# A nanobody against a ricin B lectin domain protein

The target was a ricin B lectin domain-containing protein from Galerina marginata, possibly just one domain of it.

Target sequence: MSLAPGIYLIRNRKTGFYIVPNNKTSSGDLVTTIKIGDQVPKEAKLTVSVDRTGVYTIESDSNLSVADSGKTDKNGKRYLEWQEGDYQWSIKAASTGLWNIKLVNDPKFAADNFTIGRNVILVENGDASETRWEFVSSG

Starting nanobody: QVQLVESGGGLVQVGGSLRLSCVVSGSTLYDDKVGWYRQAPGKRREMVADIKSDGIATYAGSVKGRFTISRDNAKKTSYLQMNNVKPEDTGVYYCRLKLFIIYWGQGTQVTVSS

Co-folded model of the target and the binder:
Amino acid sequence: MSLAPGIYLIRNRKTGFYIVPNNKTSSGDLVTTIKIGDQVPKEAKLTVSVDRTGVYTIESDSNLSVADSGKTDKNGKRYLEWQEGDYQWSIKAASTGLWNIKLVNDPKFAADNFTIGRNVILVENGDASETRWEFVSSG
Amino acid sequence: QVQLVESGGGLVQVGGSLRLSCVVSGSTLYDDKVGWYRQAPGKRREMVADIKSDGIATYAGSVKGRFTISRDNAKKTSYLQMNNVKPEDTGVYYCRLKLFIIYWGQGTQVTVSS
Repeated sequence: MSLAPGIYLIRNRKTGFYIVPNNKTSSGDLVTTIKIGDQVPKEAKLTVSVDRTGVYTIESDSNLSVADSGKTDKNGKRYLEWQEGDYQWSIKAASTGLWNIKLVNDPKFAADNFTIGRNVILVENGDASETRWEFVSSG
Repeated sequence: QVQLVESGGGLVQVGGSLRLSCVVSGSTLYDDKVGWYRQAPGKRREMVADIKSDGIATYAGSVKGRFTISRDNAKKTSYLQMNNVKPEDTGVYYCRLKLFIIYWGQGTQVTVSS
């Protein structure tokens, strides 16, 4: 079972929060999650693309990609940032309707950092609910 | 079916110029973002430049001011003008077309010699 490319809202299973840039997001800014109310902001609609080898990218409408920063914060958490250019992800079904977002060649999984700030981090355990993401079709 | 064919690669002296072309077939290019990526031996493929259908271009910091990306939607062609080339520009240059499906060309070698 593979994720079809398209426009999605990306929501965390544990928190119910969505990956959303804002209209002032710049390259290098943290990838964060926020609660969405009844009206879905335009910025919450992310473009998910895939190549012939099954490798994905996730982009904002301003063409910034969800990417591994390669950096750790003061609490030792490796975090994601918005970057110009493609950033490659492995997106694999974890259970019915839920997906892991994983580095292509490394067992590190995107997780909502629900205990420290509202940013997305990389963790090594792909089984936890904070590593489970719902891709809600929006387009 | 979509196909991308790069051309224009080759040997160029430090400080020189080279123009790469990418001809796209099987797509309209209207909504697609067209980009150039490069890969040096032993390194990961990296973005060089991207250009949206509206003409807005984005460049890697290492090539700003030296390289210019353009597109001709009527000819379904993207160009990468490489000026003032440096040894670190050596690598295989790939054209990439992107909307929901990502397509890659087979690449064209650029070698910068002193």

The site comprised target strand residues G6, I7, T47–D51, T57, E59 and N63, with loop residues P5, R52 and E84–Y87. The nanobody's CDR3 made backbone hydrogen bonds with target S49 and V50, while its K33, R96 and K98 engaged target E59 and D86. Numbering runs sequentially along each chain, not by an antibody scheme, and all mutations were in the nanobody. Every structure and binding change here was predicted, not observed.

## Variant 1

K33->S/F100->T/I101->Y was computed to be strongly unfavorable relative to the start, and gave no reliable pose. Serine could not replace the salt bridge from CDR1's K33 to target E59, and threonine offered much less surface than F100 had laid against target P5, G6, I7 and T47. Either loss could have mattered.

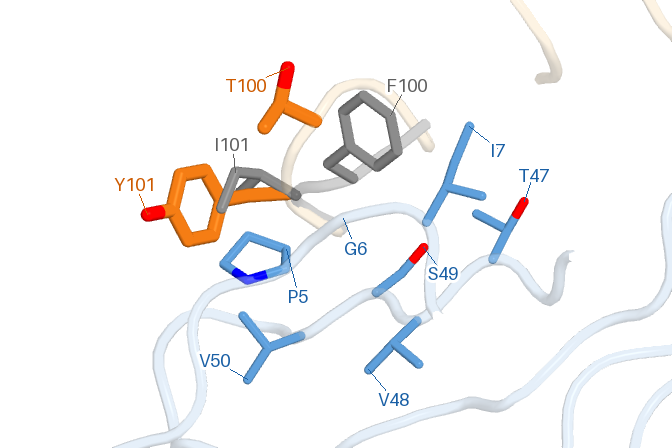
F100->T/I101->Y near target P5, I7 and T47, with old side chains gray, new ones orange and target residues blue. Each close-up shows one of several predicted models, with close polar atoms joined by dashes; some don't hold up in repeat predictions, and the text doesn't count them.

## Variant 2

K52->F/T58->V/I101->E was less likely to bind than the start, by the model. In CDR2, F52 gained packing on target N63, but V58 only grazed target E84, where threonine had packed. E101 put a charge beside the nonpolar target P5 and V50, another possible cost.

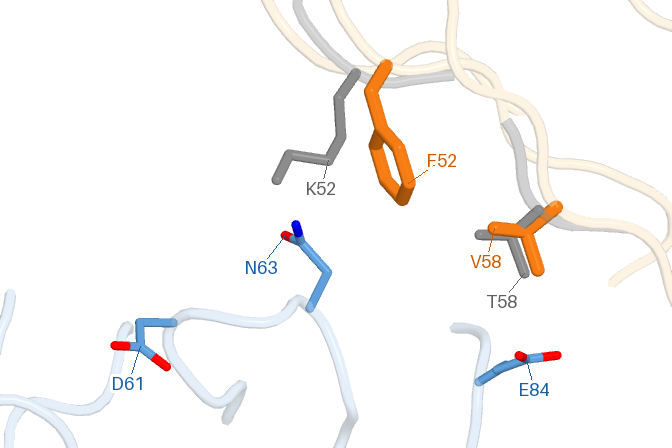
K52->F/T58->V with target D61, N63 and E84.

## Variant 3

K52->N/L99->R/I101->F was computed to be favorable and became the current lead. F101 packed on target P5 and V50, which isoleucine had only brushed. R99 kept the backbone hydrogen bond to target S49, and N52 remained peripheral. The added nonpolar contact was a plausible contributor, though it was not tested alone.

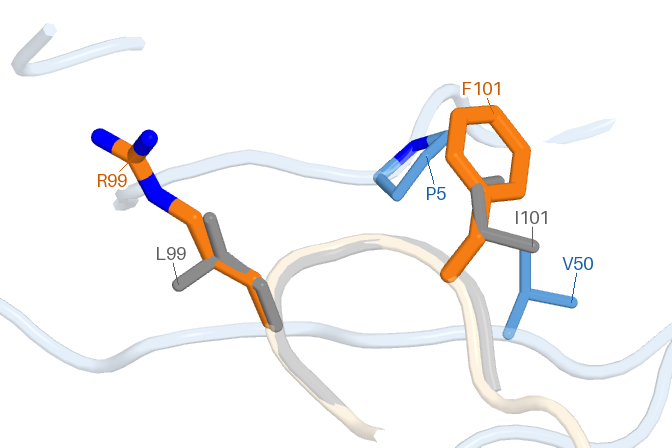
I101->F/L99->R with target P5 and V50.

## Variant 4

D32->F/D54->Y/T58->V was computed to be about neutral, so the current lead stood. None of these CDR1 and CDR2 positions touched the target consistently, before or after.

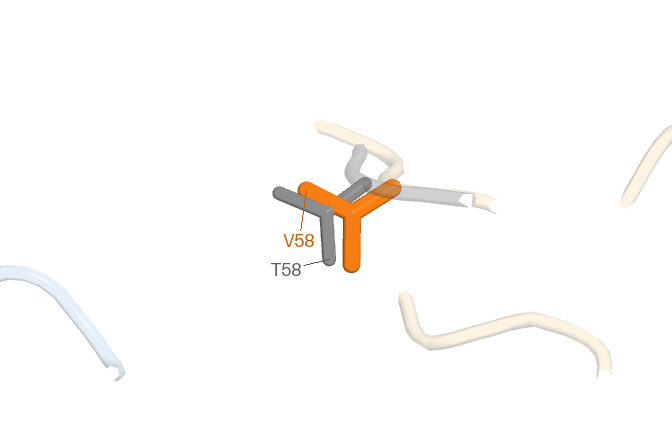
T58->V, with no target residue close enough to draw.

## Variant 5

R99->G/F101->E/I102->T made binding far less likely, by the model, and left no dependable pose. I102 had packed on target S49, V50 and D51 and paired its backbone with V50. Polar replacements at 101 and 102, alongside a flexible glycine, may have loosened this stretch of CDR3.

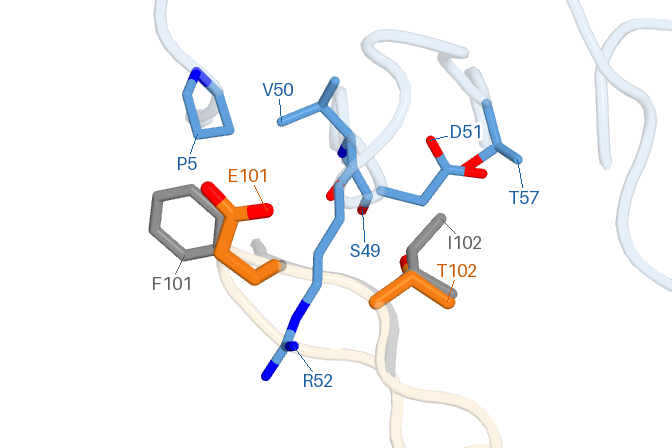
I102->T/F101->E laid onto the earlier pose, near target P5, S49, V50 and D51.

## Variant 6

R99->N/F101->N left the predicted likelihood of binding about the same, and was not kept. N99 lost the bond to target S49 and N101 hardly reached target P5 and V50, while framework R44 gained packing on target Y87. Apparently neither R99 nor F101 was essential.

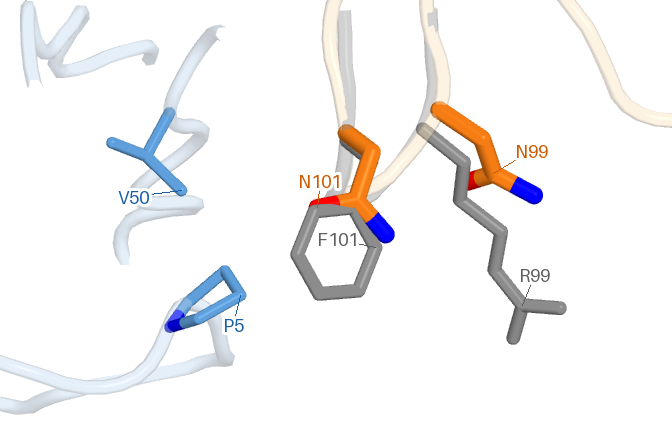
F101->N/R99->N with target P5 and V50.

## Variant 7

With D32->F/K33->R/D54->Y, the nanobody was more likely to bind, by the model, and this became the current lead. R33 kept lysine's salt bridge to target E59 and hydrogen bond to target N63, and its broad guanidinium group offered a surface for the new packing on N63. Binder K98 stopped packing on target S49. F32 and Y54 made no lasting contact and had appeared in the neutral variant 4, which suggested, without proving, that arginine helped.

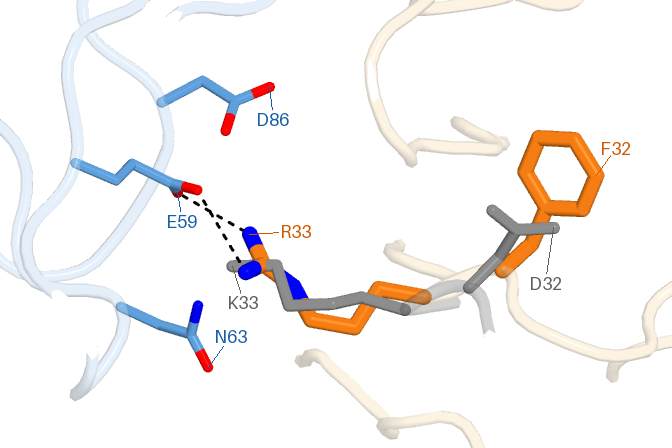
K33->R/D32->F with target E59, N63 and D86.

## Variant 8

Y59->F/K98->L/F100->H was computed to be highly unfavorable, with no trustworthy pose. Leucine could not reproduce K98's salt bridges to target E59 and D86 or its hydrogen bond to target T57. Histidine also brought a more polar ring to F100's patch. Binder Y59 had only skimmed target E84, making it a weaker suspect.

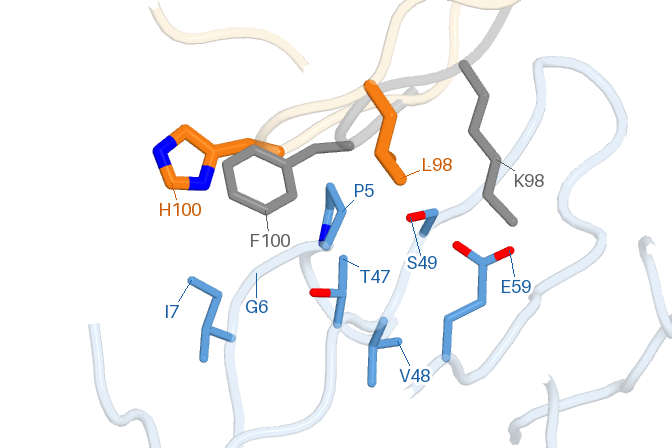
F100->H/K98->L with target P5, I7, T47, S49 and E59.

## Variant 9

D31->N/T58->V was computed to be favorable, and both mutations were carried into the current lead. Neither position held a steady target contact before or after, so contacts did not explain the gain. Removing a negative charge might have suited this acidic site.

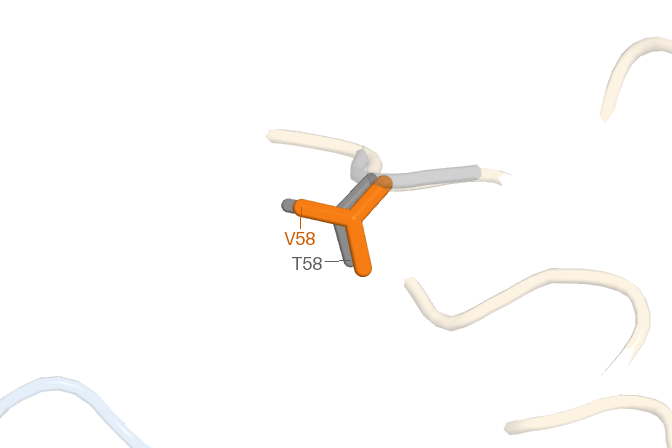
T58->V, with no target residue within drawing range.

## Variant 10

R33->K/G55->S was much less likely to bind than the current lead, by the model. Lysine still formed a salt bridge with target E59, but hydrogen-bonded to target N63 instead of packing on it. S55 stayed off the target. Binder V58 and K98 gained packing, while binder D50 came close to target D86, a potentially repulsive pairing.

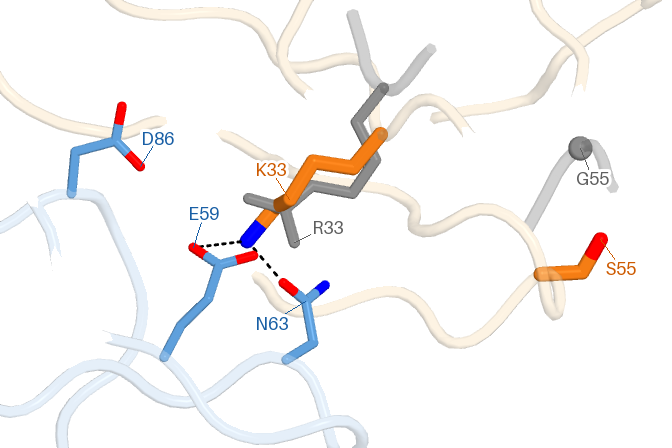
R33->K/G55->S with target E59, N63 and D86.

## Variant 11

R33->K/V34->I was computed to be markedly unfavorable. I34 made no steady contact, and K33 bridged both target E59 and D86, but binder Y37 and R96 lost some of their hold on D86. Binder N52 gained contacts with target D61 and N63, and binder D50 again approached D86. Both returns to lysine thus pointed toward arginine, although each carried a second mutation.

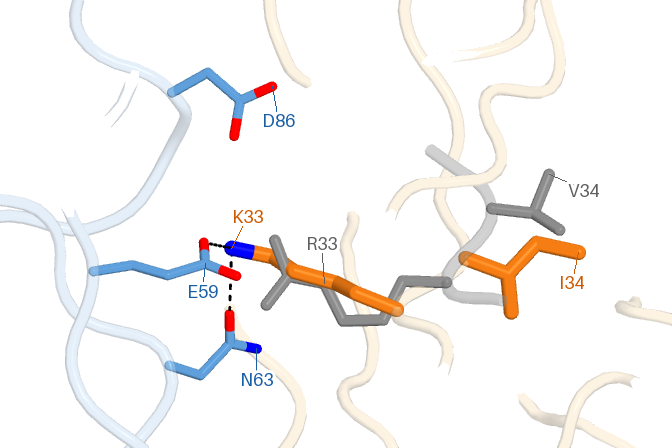
R33->K/V34->I with target E59, N63 and D86.

## Variant 12

For R33->N/K98->G/Y103->H, binding was far less likely, by the model, and no convincing pose emerged. Both positive side chains that had paired with target E59 were gone, probably leaving that acid without a partner. Y103 had been only in light contact with target R52.

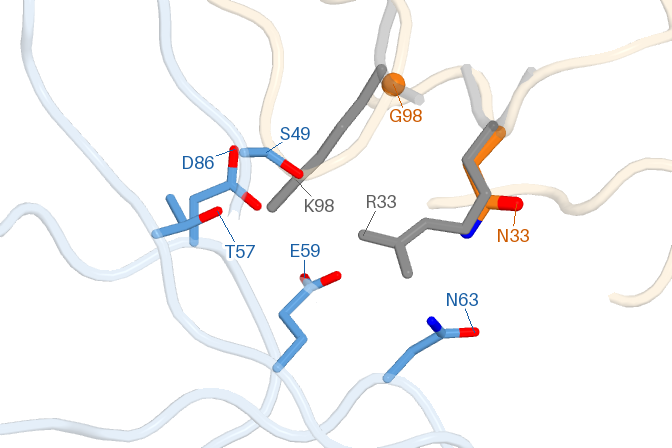
K98->G/R33->N laid onto the earlier pose, near target T57, E59, N63 and D86.

## Variant 13

R33->V/F100->W/F101->Y was computed to be strongly unfavorable. W100 and Y101 preserved the phenylalanines' contacts, but V33 no longer engaged the target. Binder K98 also lost its hydrogen bond to target T57, though it and V58 gained some packing. Losing R33's salt bridge seemed the likeliest cause, without clearing the larger rings.

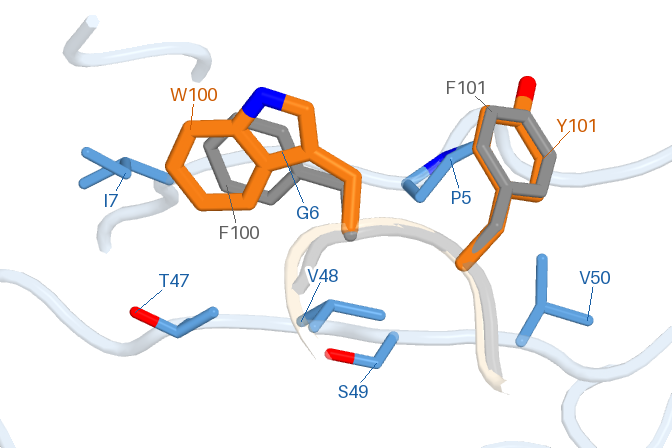
F100->W/F101->Y with target P5, I7, T47 and V50.

## Variant 14

R96->Y/K98->Y/F101->T made the nanobody much less likely to bind, by the model, and it could not be placed reliably. Tyrosines could not supply the salt bridges that R96 and K98 had made to target D86. Since position 101 had accepted asparagine in variant 6, the lost charges were the more plausible explanation.

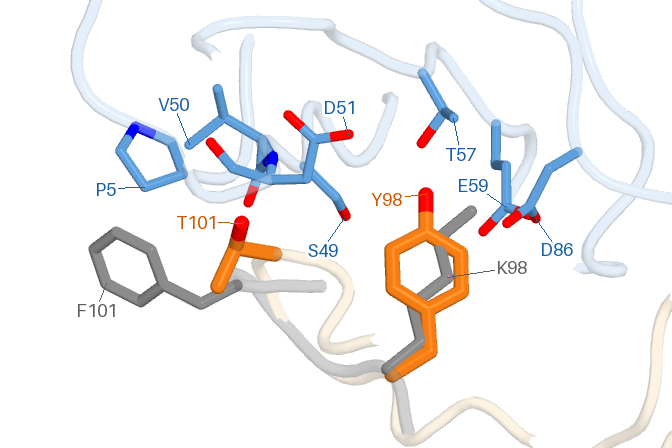
K98->Y/F101->T laid onto the earlier pose, near target P5, V50, E59 and D86.

## Variant 15

R99->Y/F100->Q/I102->H was computed to be very unfavorable, with the pose left uncertain. F100 and I102 had packed along the target strands while their backbones bonded to target V50. More polar side chains probably supported that arrangement poorly. R99 had bonded only through its backbone.

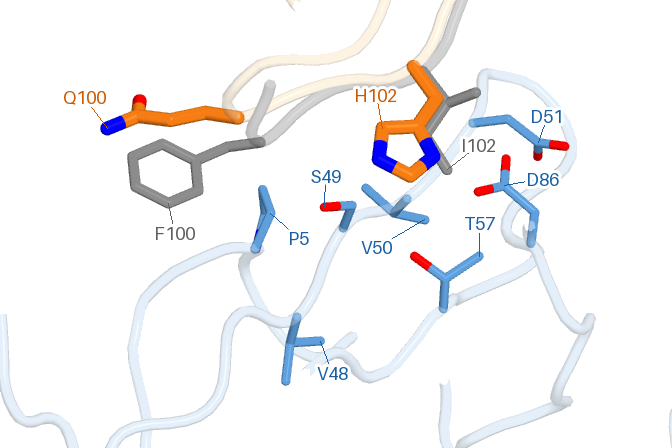
I102->H/F100->Q laid onto the earlier pose, near target P5, S49, V50 and D51.

## Variant 16

F32->L/I56->E/F101->I was about as likely to bind as the current lead, by the model, and was set aside. Positions 32 and 56 stayed clear of the target. I101 reduced the packing on target P5 and V50 to a light touch, again suggesting that a ring there was optional.

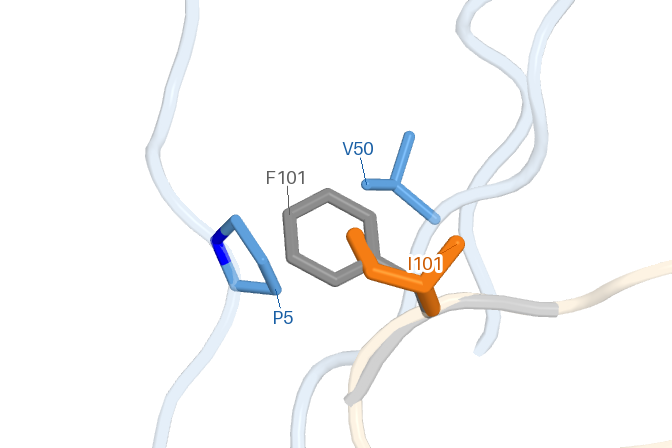
F101->I with target P5 and V50.

## Variant 17

R33->T/R96->F/F100->G was computed to be heavily unfavorable and yielded no credible pose. It removed the arginines facing target E59 and D86 together with the ring covering target P5, G6, I7 and T47, so no single loss could be blamed.

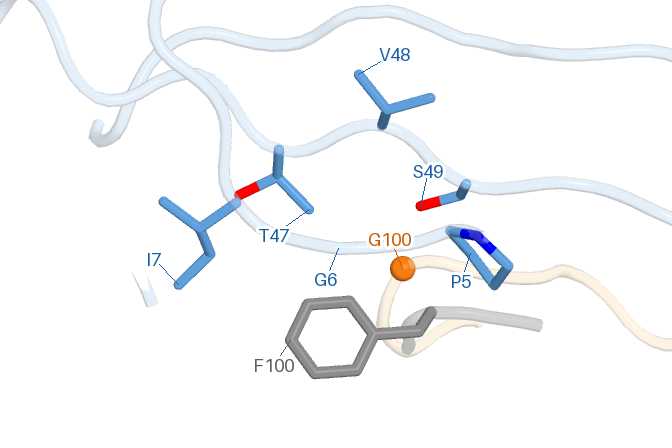
F100->G laid onto the earlier pose, near target P5, G6, I7 and T47.

## What the target wants

Variant 9 was the best design, carrying D31->N/D32->F/K33->R/K52->N/D54->Y/T58->V/L99->R/I101->F. It had a confidently predicted interface and was far more likely to bind than the start, by the model.

Final nanobody: QVQLVESGGGLVQVGGSLRLSCVVSGSTLYNFRVGWYRQAPGKRREMVADINSYGIAVYAGSVKGRFTISRDNAKKTSYLQMNNVKPEDTGVYYCRLKRFFIYWGQGTQVTVSS

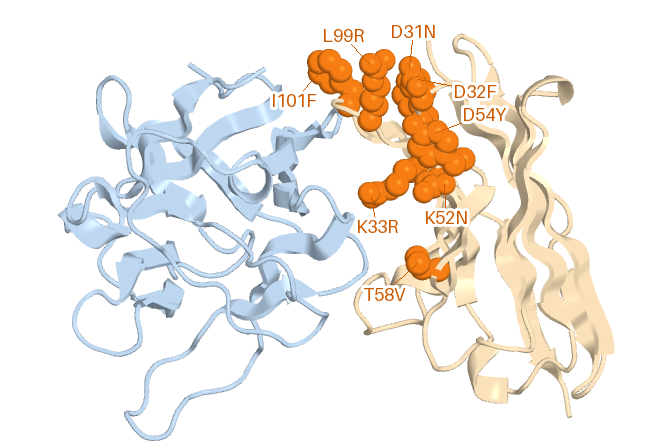
The final complex, with the target pale blue, the nanobody pale orange and side chains differing from the start as orange spheres.

The predictions favored positive side chains against the target's acids: binder R33 at E59, R96 at D86, and K98 between the two. Arginine appeared preferable to lysine at 33. They also favored nonpolar bulk on the strands, with binder F100 covering target P5, G6, I7 and T47, binder I102 lying along target S49–D51, and both backbones bonded to target V50. Framework V2, Y37 and M47, never mutated, completed the interface at target R52, D86 and E84–G85, respectively.

Binder positions 99 and 101 were more forgiving, although F101 packed well. The changes to avoid, on these predictions, were removing the charge at 33, 96 or 98 and putting small or polar residues at 100 or 102. Because mutations always came in groups, each preference remained an inference.